User: The target is an HNH domain-containing protein from bacteria, possibly just one domain of it: MSKKKALRAAFREAVFSRAKHRCECCGVAGFDRQAGSGNGVPLDAHHIEDRHTFAHGGYVLENGIAVCDDCHLKAEAYHMNREPEPGFWPHELYAKIGSSHADALAADAEHAERPSTN

The starting nanobody is: QVQLQESGGGLVQAGGSLRLSCAASGRDLIIGTMGWFRQAPGKEREFVAAIRLRNGETKYVDSVKGRFTISRDNSKNTVYLEMNSLKPEDTAVYYCGASYLLRLTNAREEDFDYWGQGTQVTVSS

The two are predicted to dock like this:
Amino acid sequence: MSKKKALRAAFREAVFSRAKHRCECCGVAGFDRQAGSGNGVPLDAHHIEDRHTFAHGGYVLENGIAVCDDCHLKAEAYHMNREPEPGFWPHELYAKIGSSHADALAADAEHAERPSTN
Amino acid sequence: QVQLQESGGGLVQAGGSLRLSCAASGRDLIIGTMGWFRQAPGKEREFVAAIRLRNGETKYVDSVKGRFTISRDNSKNTVYLEMNSLKPEDTAVYYCGASYLLRLTNAREEDFDYWGQGTQVTVSS
């Protein structure tokens, strides 16, 4: 598995684990869409700010939020036209997960320079 | 997958000090919060202290405020618990926990996703 593919997998696992496999916007219970099946609705790990704004790819827990399809569509409006409905602006989504854009940037920077645990 | 290894426990006289360490390891290590819980014989595991790894914000149970200090060294993926002015009622097994949560709300046992094996702290009178 490439380093980027492994990082993507770790990111999704962390986001869904934090979310207790529920949509972090509406609370509906679900499962990782990439698992193929599960209880509840399919969930995705949405990137709150565009990944291209991050120097090291932006696969960080601080920029990820678990969403069902309905909430995913609402969150995508920011990325598509900068006109999301109230509750789905990046600062509002960050608040739901206890994060901020600054936290996400700092976390992304650490991925490039993570020291060994030894 | 996250593994946690505590160290630094032992026997100390009342009024003494001890420093616990907890090193986190794992492939693509991603965690938001680390903390310490303790369990005395015949009692439930109770919250002691936690720290947000990103910004260093801390939370303590009231009984240890002013005596214990939690800190972090992100370069070593390690958190520390400096325990001063120890009392016999601090005697317990101290467990390190790690959480995917990015905030310090409630500090409940069920909010932590990974646990160490524990290190014994014994404070003699």
């Amino acid at each position: 598995m490439s380093k980027k593919k492994a990082l993507r997998a770790a990111f999704r696992e962390a986001v869904f684990s934090r979310a207790k496999h529920r949509c972090e916007c509406c609370g509906v219970a679900g499962f990782d869409r990439q698992a193929g099946s599960g209880n509840g609705v399919p969930l995705d790990a949405h990137h709150i700010e565009d990944r291209h704004t991050f120097a090291h790819g932006g696969y960080v827990l601080e920029n990820g939020i678990a969403v069902c399809d309905d909430c995913h569509l609402k969150a995508e409006a920011y990325h598509m036209n900068r006109e999301p409905e109230p509750g789905f602006w990046p600062h509002e989504l960050y608040a739901k997960i206890g994060s901020s854009h600054a936290d996400a940037l700092a976390a992304d920077a650490e991925h490039a320079e993570r020291p060994s645990t030894n | 997958q996250v593994q946690l290894q505590e160290s630094g426990g032992g026997l100390v006289q009342a009024g003494g000090s001890l420093r616990l360490s907890c090193a986190a390891s794992g492939r693509d290590l991603i965690i938001g919060t680390m903390g310490w819980f303790r369990q005395a014989p015949g009692k439930e595991r109770e919250f002691v202290a936690a720290i947000r790894l990103r910004n260093g914000e801390t939370k303590y149970v009231d009984s240890v405020k002013g005596r214990f200090t939690i800190s972090r060294d992100n370069s070593k993926n390690t958190v520390y618990l400096e325990m001063n002015s120890l009392k016999p009622e601090d005697t317990a097994v101290y467990y390190c926990g790690a959480s995917y949560l990015l905030r310090l709300t409630n500090a409940r046992e069920e909010d932590f996703d990974y646990w160490g094996q524990g290190t014994q702290v014994t404070v003699s009178s």

How does it sit?

Model: All structures and effects here are computed, with no experiment to confirm them. Numbering runs sequentially along each chain, not by an antibody scheme.

The nanobody's Ile30 (CDR1), Tyr100 and Leu102 (CDR3) gather around the target's Leu61. From CDR2, Arg52 and Arg54 reach acidic target residues, while CDR3's Arg103 hydrogen bonds to the target's backbone. Each trial alters the template, the best design so far. Swapped residues are always the nanobody's, and the partners they touch are the target's.

User: What about tyrosine 100 to glutamate with glutamate 110 to asparagine, both in CDR3? Tyr100 rests on Ala14, Ser17, Arg18 and Leu61; the nanobody's Glu110 has no steady partner.

Model: Predicted affinity falls sharply, and no reliable pose emerges. A charged side chain probably suits that partly nonpolar patch poorly, though either swap could contribute.

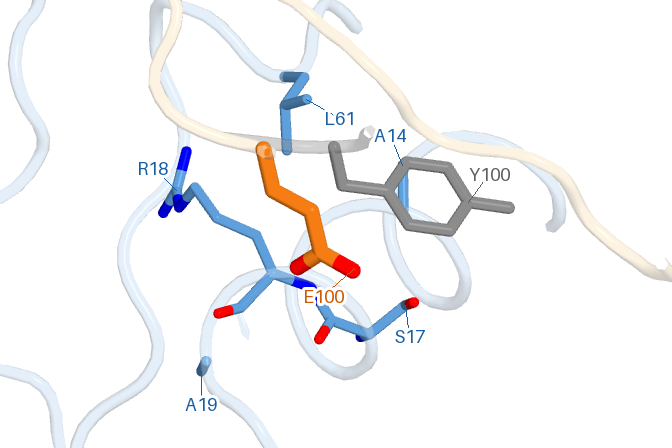
Tyrosine 100 to glutamate near Ala14, Arg18 and Leu61, with the old side chain gray, the new one orange and target residues blue. Only one of the repeated predictions is pictured each time, with dashes for its possible hydrogen bonds; the description keeps to bonds found in a majority of the models.

User: Arginine 52 to phenylalanine and arginine 103 to glycine? Arg52 forms a salt bridge with Asp103 and bonds to Gly98's backbone; Arg103 bonds to the backbone of Ala95 and Lys96.

Model: Predicted binding is far weaker, with no dependable placement. Neither new side chain can donate hydrogen bonds, which may explain it.

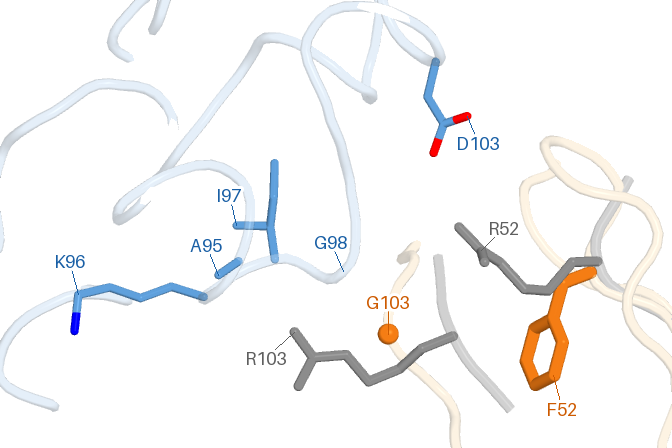
Arginine 52 to phenylalanine and arginine 103 to glycine, overlaid on the template's pose near Ala95, Gly98 and Asp103.

User: Arginine 54 to histidine plus tyrosine 100 to isoleucine? Arg54 pairs with the target's Glu62 and Glu110 and lies against Asp103, Ala106 and Ala107; Tyr100 covers Ala14 and Leu61.

Model: Predicted affinity drops steeply, leaving the pose uncertain. Isoleucine may cover too little of the tyrosine's patch, but histidine's share is unknown.

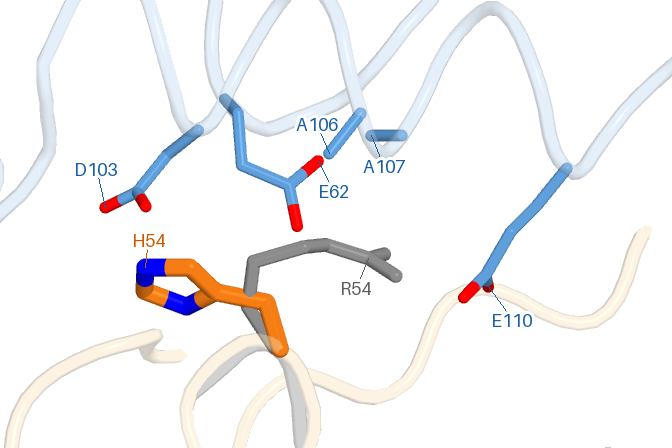
Arginine 54 to histidine, overlaid on the template's pose near the target's Glu62 and Glu110.

User: Leucine 102 to asparagine with glutamate 110 to glutamine? Leu102 nestles against Leu61, Glu62 and Ile97, while the nanobody's Glu110 lacks a steady contact.

Model: Much weaker binding is predicted, without a trustworthy pose. A polar amide likely fits badly between two greasy target side chains.

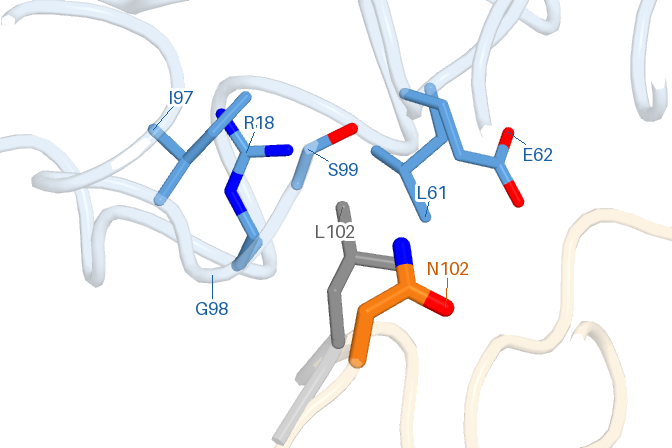
Leucine 102 to asparagine, overlaid on the template's pose near Leu61, Glu62 and Ile97.

User: Arginine 54 to lysine and leucine 102 to valine? The old residues both touch Glu62, and Leu102 also meets Leu61 and Ile97.

Model: Predicted affinity falls a long way, and the placement is unclear. Lysine keeps the charge, so valine's shorter reach is one plausible cause.

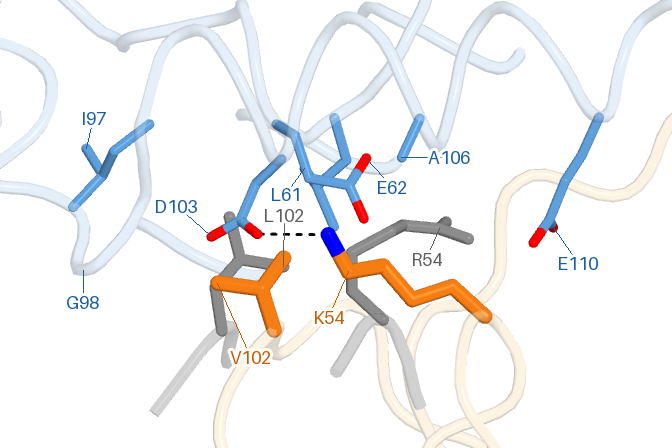
Arginine 54 to lysine and leucine 102 to valine near Leu61, Glu62 and Ile97.

User: Arginine 52 to asparagine with leucine 102 to tryptophan? Arg52 holds Asp103 and Gly98; Leu102 sits against Leu61 and Ile97.

Model: Binding is predicted to be far weaker, with no settled pose. Asparagine cannot form the salt bridge, and tryptophan may be too bulky.

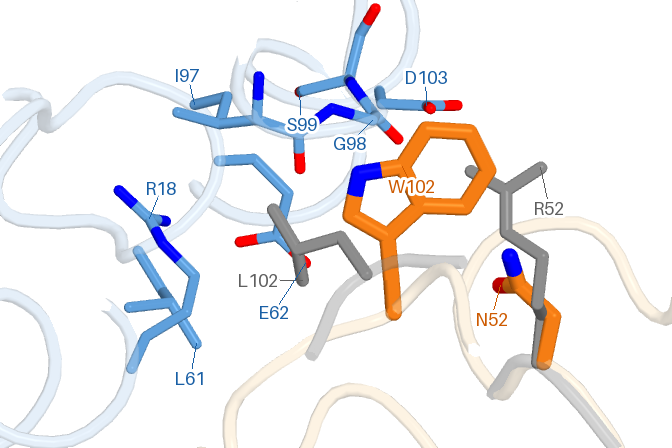
Arginine 52 to asparagine and leucine 102 to tryptophan, overlaid on the template's pose near Leu61, Ile97 and Asp103.

User: Leucine 29 to asparagine, in CDR1, and tyrosine 100 to leucine? Leu29 makes a backbone hydrogen bond with Arg114, and Tyr100 spans Ala14 to Arg18.

Model: A large fall in predicted affinity follows, and the pose is unreliable. Backbone bonds need no particular side chain, so suspicion leans toward the missing ring.

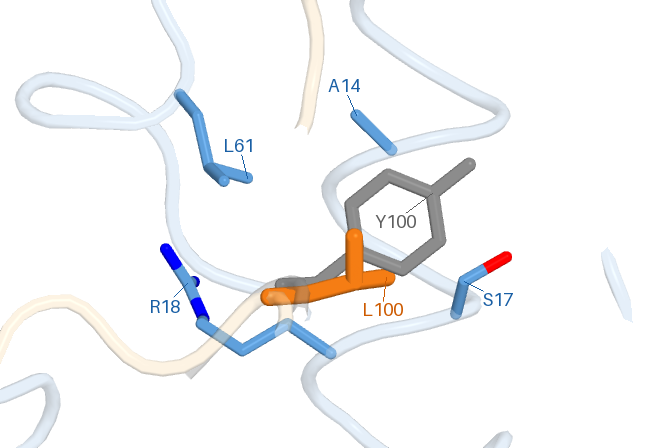
Tyrosine 100 to leucine near Ala14, Ser17, Arg18 and Leu61.

User: Threonine 33 to isoleucine, in CDR1, and arginine 54 to serine? Thr33 has no steady partner; Arg54 bridges to the target's Glu62 and Glu110.

Model: Predicted affinity rises, and this becomes the template. Ser54 hydrogen bonds to Glu62 and touches Ala107, Ile33 makes no steady contact, and the nanobody's Asp28 leaves Ala10. Those salt bridges appear dispensable. Serine may fit more easily, or isoleucine may steady its loop; the credit can't be divided.

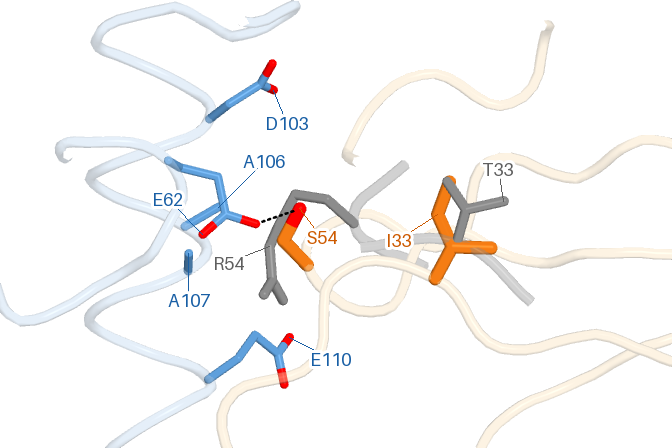
Threonine 33 to isoleucine and arginine 54 to serine, with Glu62 and Ala107 drawn.

User: Glycine 32 to serine, in CDR1, with leucine 102 to phenylalanine? Gly32 grazes Leu61, and Leu102 now rests on Leu61 and Glu62.

Model: Predicted binding is much weaker than the template's, with no convincing pose. Both swaps add bulk beside Leu61, where room may be scarce.

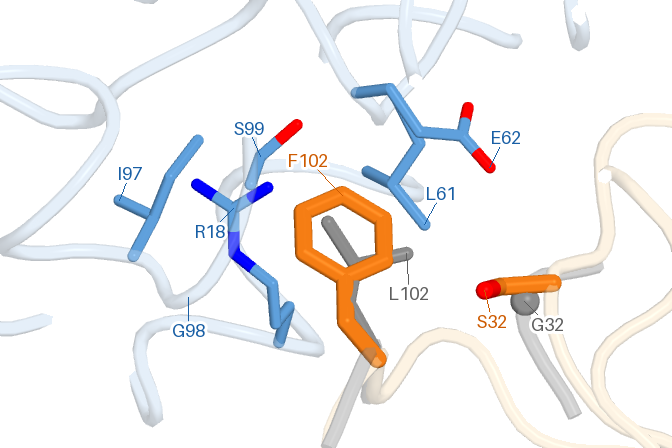
Glycine 32 to serine and leucine 102 to phenylalanine near Leu61 and Glu62.

User: Tyrosine 100 to leucine and leucine 102 to glutamate? Both old residues lean on Leu61, with Leu102 also against Glu62.

Model: Predicted affinity plunges, and no placement is dependable. Besides losing the ring, the design puts a negative charge where Glu62 could repel it.

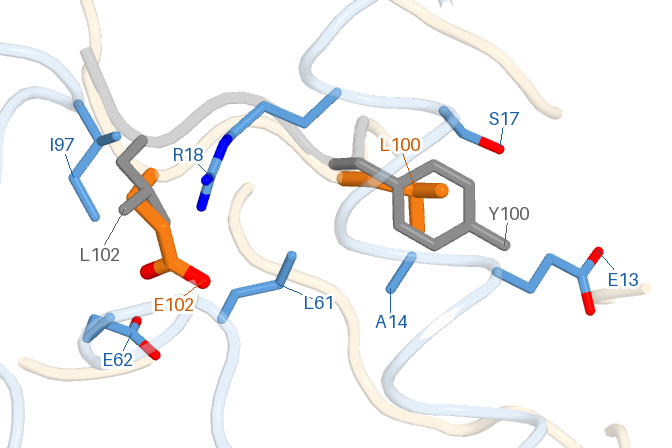
Tyrosine 100 to leucine and leucine 102 to glutamate, overlaid on the template's pose near Ala14, Leu61 and Glu62.

User: Aspartate 28 to threonine and isoleucine 30 to phenylalanine, both in CDR1? Asp28 touches Leu7; Ile30 lies on Ala10, Phe11, Ala14 and Leu61.

Model: Predicted binding is weaker. Phe30 adds Leu7, Tyr59 and His111, and the nanobody's Thr28, Leu29 and Ile31 make backbone hydrogen bonds with Arg114. However, Arg52 loses Gly98, and Ser54 loses Glu62 and Ala107. The larger ring may shift the nanobody at CDR2's expense.

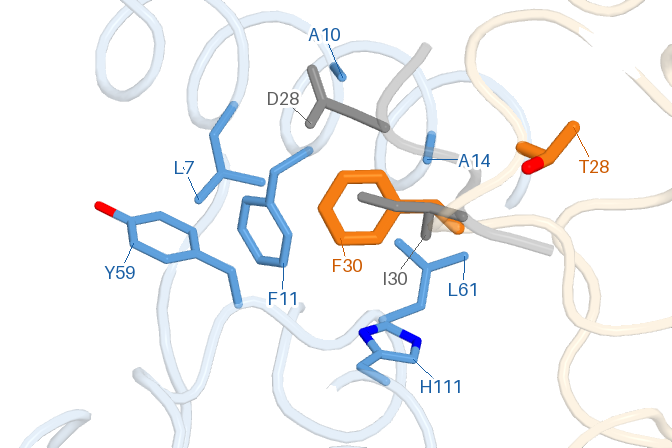
Aspartate 28 to threonine and isoleucine 30 to phenylalanine near Leu7, Phe11 and Tyr59.

User: Leucine 29 to tyrosine with tyrosine 100 to valine? Leu29 now only brushes His111, while Tyr100 retains its patch.

Model: Affinity is predicted to fall sharply, and the pose is unresolved. Valine is probably too small to replace the ring.

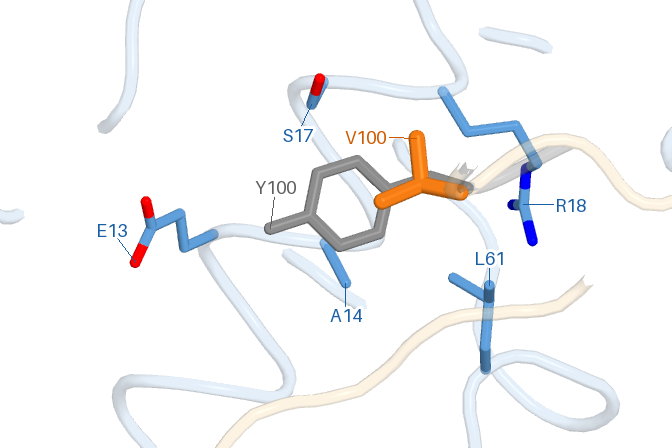
Tyrosine 100 to valine near Ala14, Ser17, Arg18 and Leu61.

User: Tyrosine 100 to isoleucine and leucine 101 to tyrosine? Tyr100 lies against Arg18, which neighboring Leu101 just skims.

Model: Far weaker binding is predicted, with no firm placement. A ring one position along apparently cannot stand in for Tyr100.

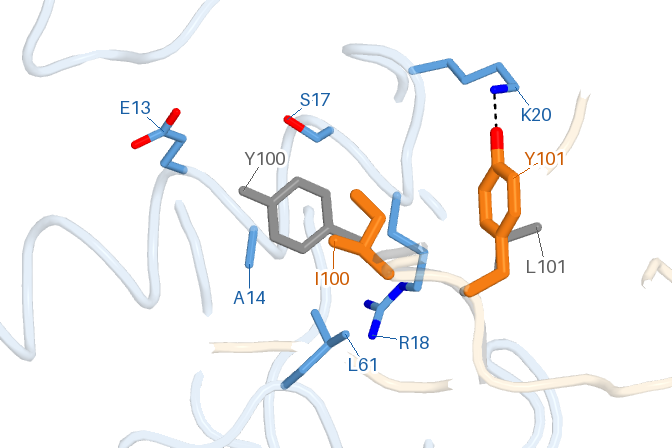
Tyrosine 100 to isoleucine and leucine 101 to tyrosine near Ser17, Arg18 and Lys20.

User: Leucine 29 to threonine with arginine 103 to tyrosine? Leu29 grazes His111; Arg103 bonds to Ala95's backbone and rests on Gly98.

Model: Predicted affinity falls heavily, without a credible pose. Tyrosine likely cannot mimic arginine's flexible reach toward backbone carbonyls.

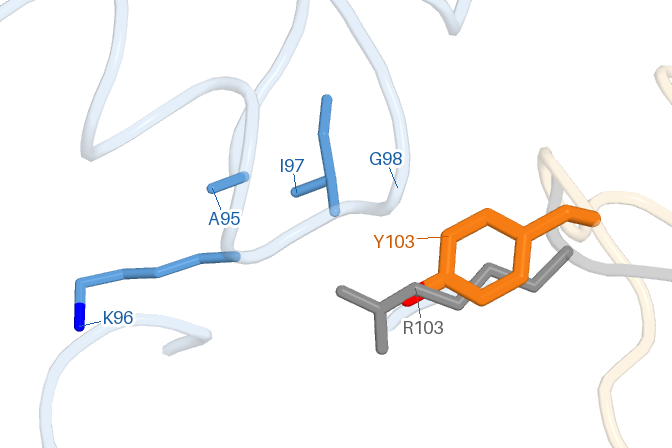
Arginine 103 to tyrosine, overlaid on the template's pose near Ala95 and Gly98.

User: Glycine 26 to serine, in CDR1, and arginine 103 to serine? Gly26 lightly touches Thr117, and Arg103 reaches Ala95 and Gly98.

Model: Predicted binding is much weaker, and the pose is doubtful. Serine is probably too short at 103, though losing glycine could also matter.

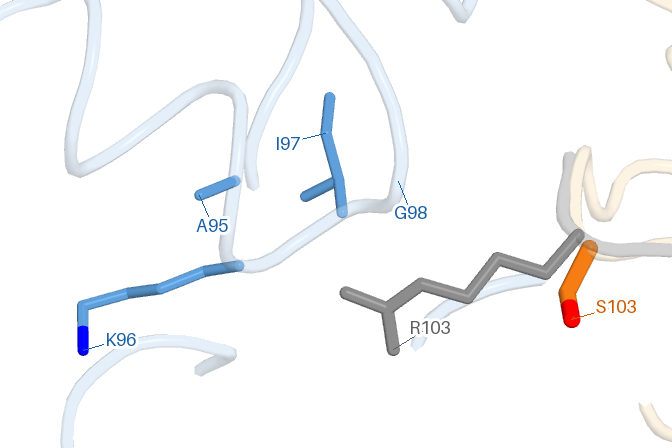
Arginine 103 to serine, overlaid on the template's pose near Ala95 and Gly98.

User: Glycine 32 to asparagine with tyrosine 114 to arginine, in CDR3? Gly32 skims Leu61, and Tyr114 skims Glu13.

Model: Predicted affinity drops greatly. Asn32 brushes Leu61 and Glu62, and the nanobody's new Arg114 forms a salt bridge with Glu13. Its Leu102 gains Arg18 and its Asp113 bonds to Ser17, but Arg52 loses Gly98 and Arg103 trades Ala95's backbone for Gly98's. Crowding at 32 may displace the loops, although the contacts don't explain so large a fall.

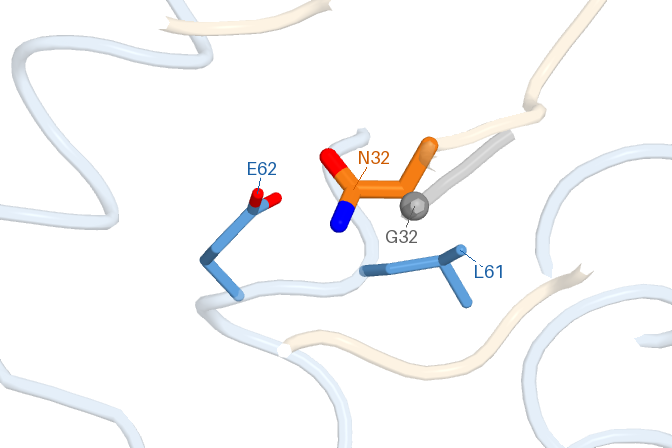
Glycine 32 to asparagine near Leu61 and Glu62.

User: Tyrosine 100 to phenylalanine and leucine 102 to valine? Both old residues touch Leu61, with Tyr100 also on Ser17 and Arg18.

Model: The prediction is far weaker binding and no reliable pose. Valine at 102 also featured in an earlier large fall, so the importance of tyrosine's hydroxyl stays open.

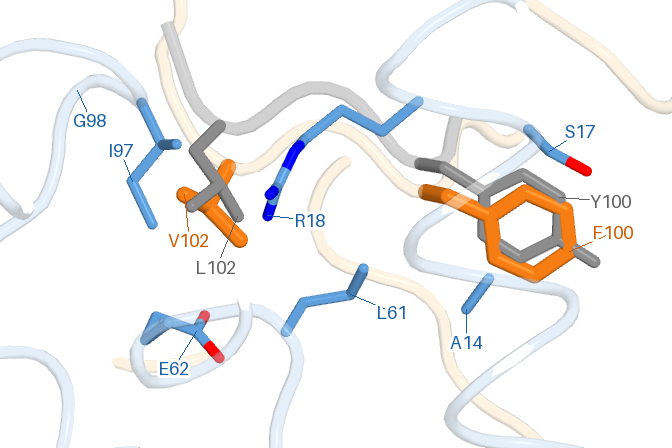
Tyrosine 100 to phenylalanine and leucine 102 to valine, overlaid on the template's pose near Ser17, Arg18 and Leu61.

User: Isoleucine 30 to leucine and leucine 101 to glutamine? Ile30 covers Ala10, Phe11, Ala14 and Leu61; Leu101 hardly reaches Arg18.

Model: Predicted binding is stronger, making this the template. Leu30 keeps those partners and adds His111, while Gln101 hydrogen bonds to Arg18's backbone; Ser54 loses its Glu62 bond. Snugger packing, the new bond or both could be responsible.

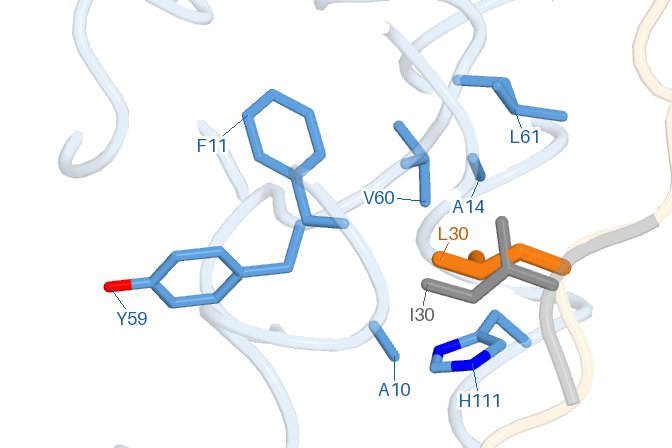
Isoleucine 30 to leucine near Ala10, Phe11, Leu61 and His111.

User: Which design is best overall, and what does this target want?

Model: The best carries Leu30, Ile33, Ser54 and Gln101: QVQLQESGGGLVQAGGSLRLSCAASGRDLLIGIMGWFRQAPGKEREFVAAIRLSNGETKYVDSVKGRFTISRDNSKNTVYLEMNSLKPEDTAVYYCGASYQLRLTNAREEDFDYWGQGTQVTVSS

Its predicted binding is far stronger than the starting design's, with moderate confidence in the modelled interface.

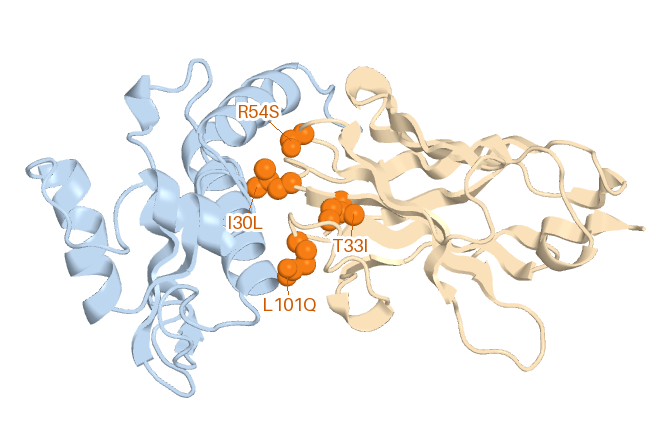
The final complex, with the target pale blue, the nanobody pale orange and side chains that differ from the start as orange spheres.

The predictions favor close nonpolar packing around the target's Leu61, using leucine at nanobody positions 30 and 102 and tyrosine at 100. They favor arginine at 52 and 103, hydrogen bonding to the target's backbone from Ala95 to Gly98, with Arg52 also pairing with the target's Asp103. Small serine at 54, alongside Ile33, and glutamine at 101, reaching Arg18's backbone, fit as well.

They disfavor replacing Tyr100, Leu102 or either of those arginines, enlarging Gly32, and placing phenylalanine at 30, even when new contacts appear. Every trial pairs two swaps, so each single-position preference remains an inference.